# Nanobody edits against a Haliotis glycine N-acyltransferase-like protein

Target, glycine N-acyltransferase-like from Haliotis (possibly one domain): MFLIPLRPIPEGFKMTGLKPEQAAVVNSLWKYNDDKHSEIYIQDIIGKLPSCCLYDADGAMVGFALNYHYGAVGMLHVLAEHRGKGYAKVIMSHLASLCLQQCDEVFVLPDEENVASIKLHEDIGFKQVPDSKRVALVVE

Starting nanobody, numbered sequentially along the chain: QVQLQESGGGLVQAGGSLRLSCAASGSISSGYLMTWYRQAPGKQREWVATMYPKNLQNYASSVEGRFTLSRDNAKNTVYLQMNSLKPEDTAVYYCNLRQKLRAYWGQGTQVTVSS

Predicted starting complex, target first:
Amino acid sequence: MFLIPLRPIPEGFKMTGLKPEQAAVVNSLWKYNDDKHSEIYIQDIIGKLPSCCLYDADGAMVGFALNYHYGAVGMLHVLAEHRGKGYAKVIMSHLASLCLQQCDEVFVLPDEENVASIKLHEDIGFKQVPDSKRVALVVE
Amino acid sequence: QVQLQESGGGLVQAGGSLRLSCAASGSISSGYLMTWYRQAPGKQREWVATMYPKNLQNYASSVEGRFTLSRDNAKNTVYLQMNSLKPEDTAVYYCNLRQKLRAYWGQGTQVTVSS
């Protein structure tokens, strides 16, 4: 039995899946985008795999994350005005829970220098994988 | 340790069909993901289709409706049935198996679709 401590959605906020028409915005905020192929890919995975997008009480986007076709979660982004309020943990805990309905494990591949991302995922129950070619964290 | 062997590639005319196989050997868990990728010369490797452990299948929009995944659990083999092939499907097709955070790659099989 898997137990992710779901971080509660803030009062008045909503969390839904991303919609395919949001692929352009997601792509523009993704640091590894190549504009042409990455937007098409993002549209495909939004339409086919779990994603989470958090909206504030006025319906404005706060942040999001997606599930890659190969089982990783990522493209985690919180808009600058909303950072430092724990919203990334809200988004990622919910996304990880959705992804575990399809796969036995969910993982993230943060850059090794990104200590904040590593700590964030550990705080919600991911564990670092020893002896991997790159930093990887997993929850089951 | 997991080893992957692709087969079934070849030359085919547009509109034709091919069936690719990816046979996995070694220590295979029931929770693996099997993904087909393809790479044309000078292009980035692109996602084609993924078979998930709980009988979910996803396809890139460029192949959806034409390509179909299937699996033979007794043989640890995933198949990619490719119908209505187009010249733009020409590429080396690679299978990838992921389990317990380890990824394993096959050597690739060439598919060439002539117009």

All structures and binding effects here are computed, not measured.

## Contacts from the three binder loops

Round 1. If I edit Leu101 to Ile in the binder's CDR3, does predicted binding go down?

Result: No, it goes up, and this variant becomes the incumbent. Leucine rests against target Phe107, Val129 and Val138; isoleucine keeps the first two and trades Val138 for Ala136. Binder Arg98 and Lys100 also gain packing against target Tyr70 and Glu105, respectively. Branching nearer the backbone may suit this hydrophobic patch.

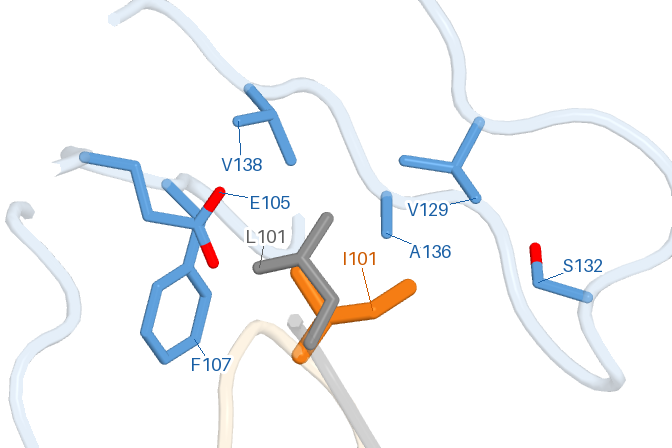
Leu101 to Ile, with the old side chain gray, the new one orange, and target residues including Phe107, Val129, Ala136 and Val138 blue. Throughout, dashed lines are the polar contacts of just the one model drawn; a bond that most other predictions lack is treated as absent in the text.

Round 2. Is the Thr35 to Lys variant, in CDR1, predicted to be the better binder?

Result: No, it is predicted to be far worse. Threonine only grazes target His69, and with lysine the complex cannot be modelled with confidence. A long, charged side chain may not fit here, though no reliable contacts are available to show why.

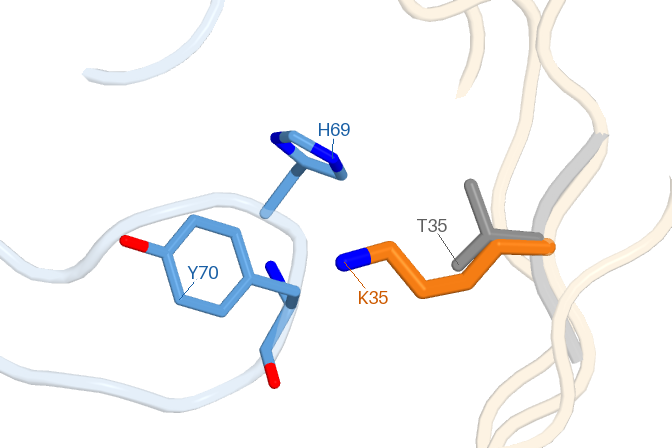
Thr35 to Lys, laid onto the earlier design's pose, near target His69 and Tyr70.

Round 3. Suppose someone edits Tyr52 to Lys in CDR2. Would that be an upgrade for binding?

Result: Yes, a predicted upgrade, and it is carried forward. Tyrosine lies against target Leu49 and hydrogen-bonds to the His69 backbone. Lysine instead hydrogen-bonds to target Gln102 and packs against Cys103. Binder Thr50 takes over the His69 bond, and Pro53 also meets Cys103. Binder Trp47 shifts from target Tyr41 to Lys48, while Lys100 loses its Glu105 packing. The gain may come from anchoring CDR2 at a new spot while preserving the His69 bond.

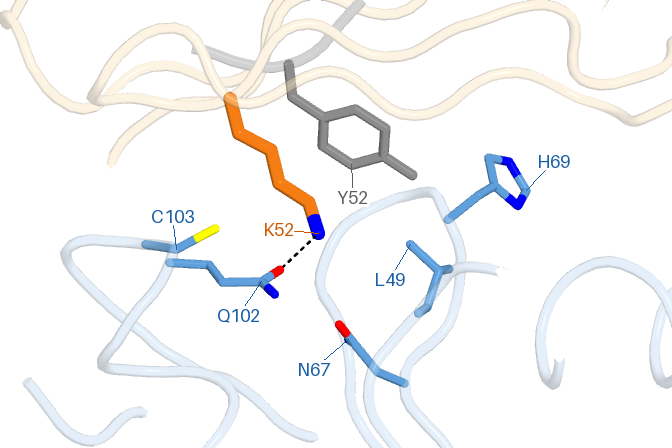
Tyr52 to Lys, with target Leu49, His69, Gln102 and Cys103.

Round 4. After Lys52 to Leu, how well is this binder expected to bind?

Result: Probably far less well, so Lys52 stays. Leucine cannot donate lysine's hydrogen bond and only brushes target Gln102 and Cys103. Binder Asn58 also loses its bond to the target Lys48 backbone. Hydrophobic bulk alone seems a poor substitute for a long chain with a polar tip.

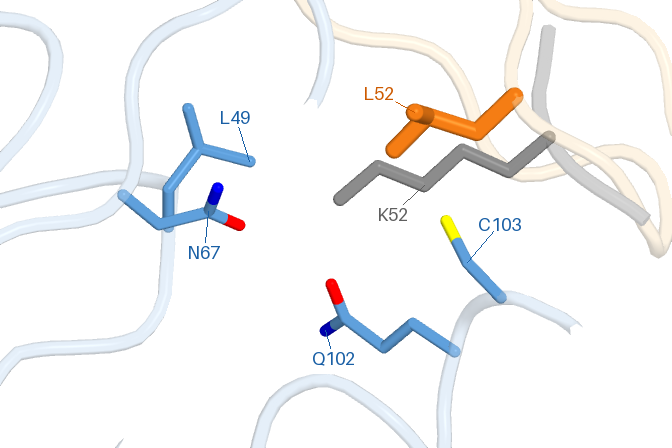
Lys52 to Leu, with target Leu49, Gln102 and Cys103.

## Side chains and backbone in CDR3 and CDR2

Round 5. If I edit Ile101 to Gly in CDR3, does predicted binding go down?

Result: Yes, it drops. Glycine keeps the backbone hydrogen bond to target Glu105 but has no side chain to cover Phe107 and Val129. Binder Arg102 gains a bond to the target Pro130 backbone, while Arg98 loses one to the Tyr70 backbone. Lost packing and a floppier loop are plausible causes.

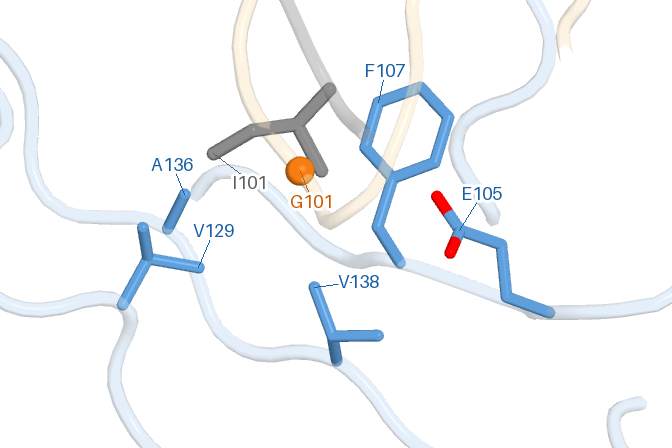
Ile101 to Gly, with target Glu105, Phe107 and Val129.

Round 6. Is the Lys54 to Asn variant, in CDR2, predicted to be the better binder?

Result: No, it is predicted to be worse. Lysine makes only glancing contact with target Gln101, and asparagine makes no lasting contact. So small a change hardly explains the decline, although lysine's reach or positive charge may matter.

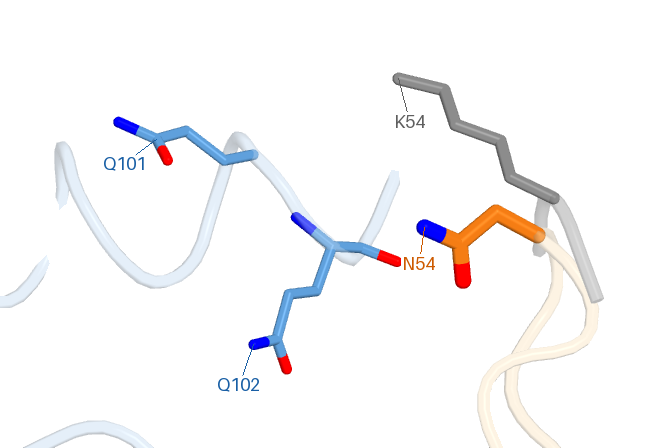
Lys54 to Asn, near target Gln101 and Gln102.

Round 7. Suppose someone edits Tyr59 to Phe in CDR2. Would that be an upgrade for binding?

Result: No, the prediction is more of a wash, and the incumbent keeps Tyr59. Both residues hydrogen-bond to target Lys48 through their own backbone, so the tyrosine hydroxyl appears dispensable.

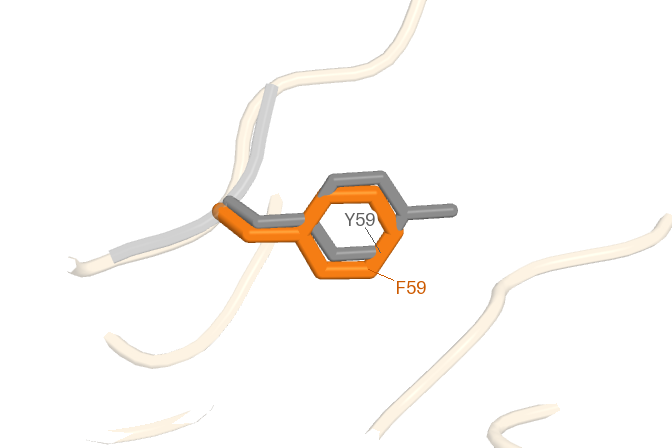
Tyr59 to Phe, with no target residue close enough to be drawn.

## CDR3 against the target's strands

Round 8. After Ile101 to Val, how well is this binder expected to bind?

Result: Probably better than before, and this variant becomes the incumbent. Valine retains isoleucine's backbone bond to target Glu105 and its packing on Phe107 and Val129, and adds Val138. Binder Trp47 loses contact with target Lys48. One carbon smaller but still branched near the backbone, valine may settle more snugly into the patch.

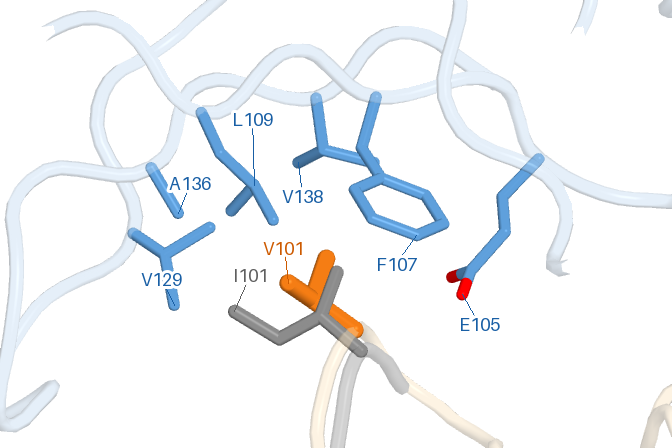
Ile101 to Val, with target Glu105, Phe107, Val129 and Val138.

Round 9. If I edit Val101 to Tyr, does predicted binding go down?

Result: Yes, it drops sharply, so Val101 stays. Tyrosine preserves the contacts with target Glu105, Val129 and Val138 but loses Phe107, while binder Leu33 gains packing on target Cys103. The ring is probably too large to sit where valine does.

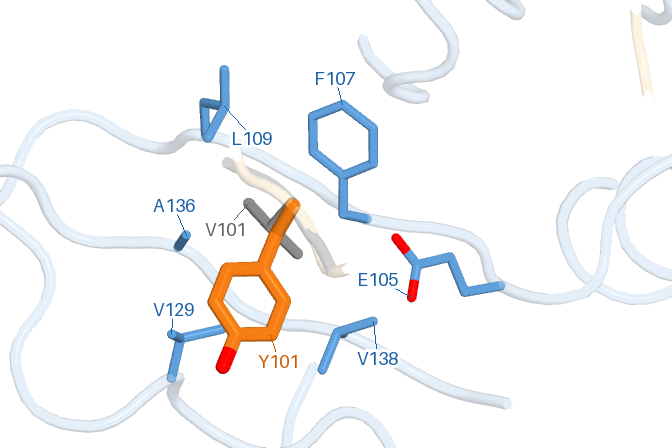
Val101 to Tyr, with target Glu105, Phe107, Val129 and Val138.

Round 10. Is the Arg98 to Glu variant, in CDR3, predicted to be the better binder?

Result: No, it is predicted to be far worse. Arginine hydrogen-bonds to the target Tyr70 backbone and lies against Phe107; with glutamate, no dependable binding arrangement emerges. Glutamate is shorter, oppositely charged and normally unable to donate a side-chain hydrogen bond, any of which could be responsible.

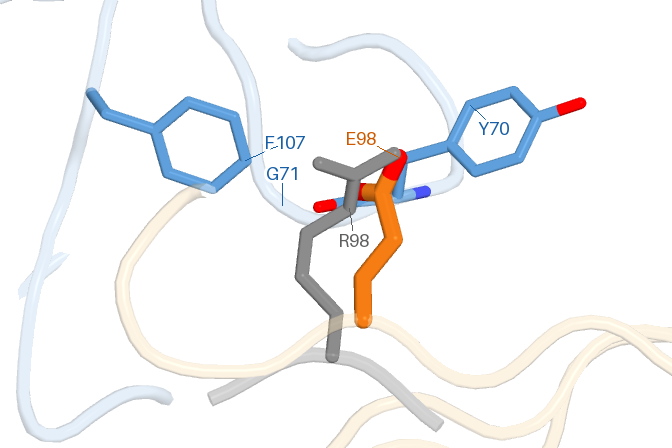
Arg98 to Glu, with target Tyr70, Gly71 and Phe107.

## The lysines of CDR2 and CDR3

Round 11. Suppose someone edits Lys52 to Arg in CDR2. Would that be an upgrade for binding?

Result: No, a large predicted downgrade. Arginine abandons lysine's partners, target Gln102 and Cys103, to pack on Leu49 and hydrogen-bond to Asn67 and the His69 backbone. Despite some new packing elsewhere, binder Asn58 loses its hold on target Lys48 and Leu49, and Val101 loses its bond to Glu105. Positive charge is apparently not enough, and the broader tip may displace the binder.

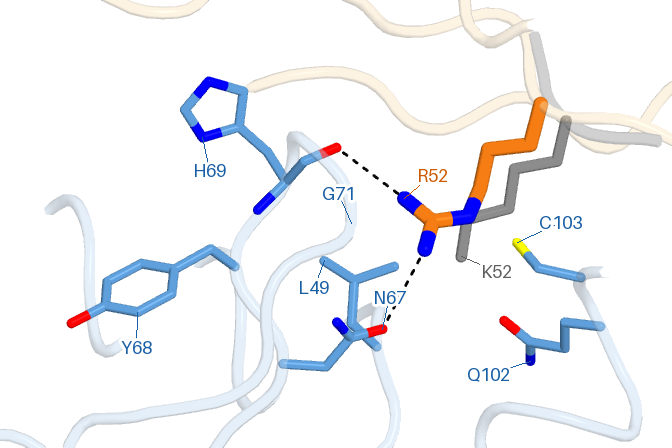
Lys52 to Arg, with target Leu49, Asn67, His69, Gln102 and Cys103.

Round 12. After Lys54 to Arg in CDR2, how well is this binder expected to bind?

Result: Probably about as well as before, so Lys54 stays. In the current incumbent, lysine hydrogen-bonds to the target Gln101 backbone. Arginine keeps that bond, adds one to the Gln102 backbone and forms a salt bridge with Asp104. These additions bring no clear gain, perhaps because they merely replace interactions with water.

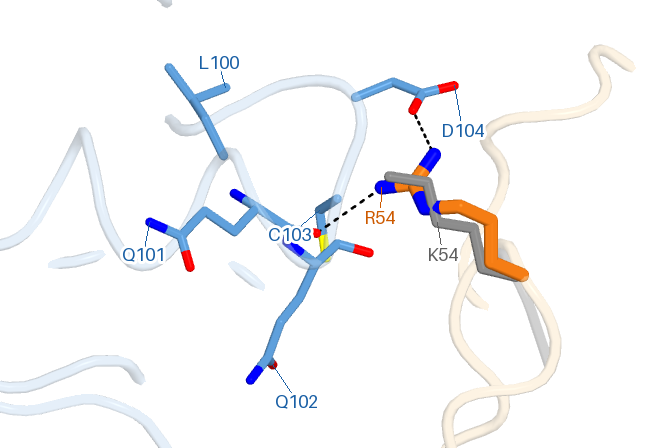
Lys54 to Arg, with target Gln101, Gln102 and Asp104.

Round 13. If I edit Lys100 to Arg in CDR3, does predicted binding go down?

Result: Yes, it drops, and the edit is set aside. Both residues bond to target Glu105 through their backbone, and arginine adds a salt bridge to Glu140. The contacts do not account for the decline.

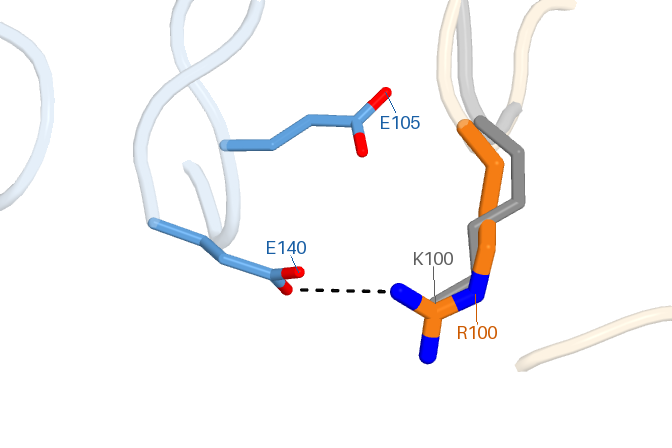
Lys100 to Arg, with target Glu105 and Glu140.

Round 14. Is the Lys52 to Asp variant, in CDR2, predicted to be the better binder?

Result: No, it is predicted to be far worse. Aspartate loses target Gln102 and Cys103 and finds no stable partner. A few contacts form elsewhere, but binder Thr50, Pro53 and Leu56 lose theirs with target His69, Cys103 and Gln102, respectively. A short, acidic side chain seems unable to hold this loop in place.

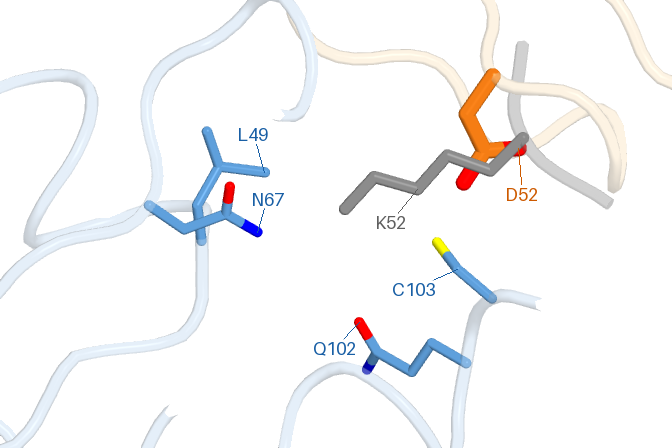
Lys52 to Asp, with target Leu49, Gln102 and Cys103.

Round 15. Suppose someone edits Lys100 to Tyr in CDR3. Would that be an upgrade for binding?

Result: No, a large predicted downgrade, and the incumbent stands. Tyrosine packs against target Glu105 and Val138, but the backbone bonds from binder positions 100 and 101 to Glu105 both vanish. Binder Arg98 also trades its hydrogen bond to target Tyr70 for packing. The ring may pull CDR3 out of alignment.

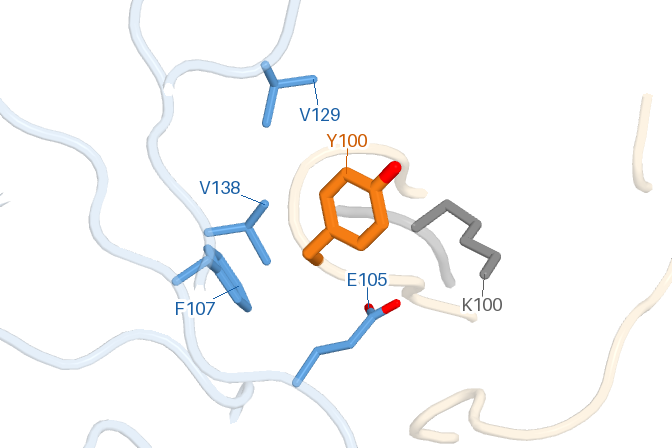
Lys100 to Tyr, with the old binder laid onto the new pose, near target Glu105, Phe107 and Val138.

## What this target wants from a binder

The best design overall carries Tyr52 to Lys and Leu101 to Val. Its interface is modelled with confidence, and it is predicted to bind far better than the starting nanobody.

Final sequence: QVQLQESGGGLVQAGGSLRLSCAASGSISSGYLMTWYRQAPGKQREWVATMKPKNLQNYASSVEGRFTLSRDNAKNTVYLQMNSLKPEDTAVYYCNLRQKVRAYWGQGTQVTVSS

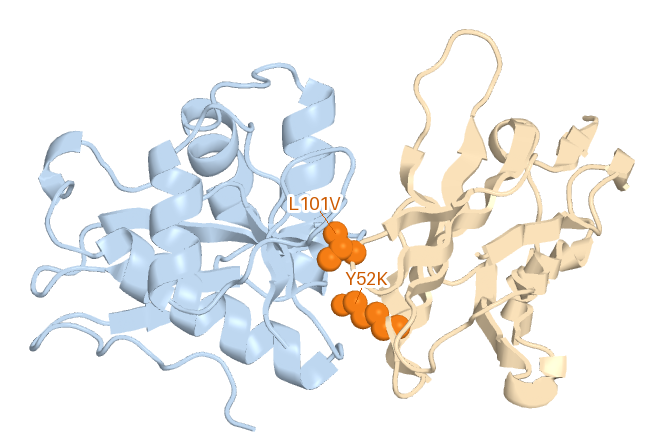
The whole final complex, with the target pale blue, the binder pale orange and the side chains that differ from the start as orange spheres.

In CDR3, the predictions favor a compact, branched hydrophobic residue at 101, with valine the best tried against target Phe107, Val129 and Val138. They favor keeping Arg98 against target Tyr70 and Phe107, and Lys100, whose backbone joins that of Val101 in bonding to target Glu105.

In CDR2, they favor lysine specifically at 52, reaching target Gln102 and Cys103. Position 54 accepts either long, basic residue near target Gln101, and position 59 accepts tyrosine or phenylalanine.

Several other modelled contacts support the interface but are untested by edits. Binder Tyr37, Trp47 and Thr50 meet target His69, Ser61 hydrogen-bonds to target Asp44, and Asn58 and Glu64 hold target Lys48, the latter through a salt bridge.

The predictions argue against lysine at binder position 35; leucine, arginine or aspartate at 52; asparagine at 54; glutamate at 98; arginine or tyrosine at 100; and glycine or tyrosine at 101. Overall, they favor side chains that fit while preserving backbone hydrogen bonds over those that simply add bulk or salt bridges.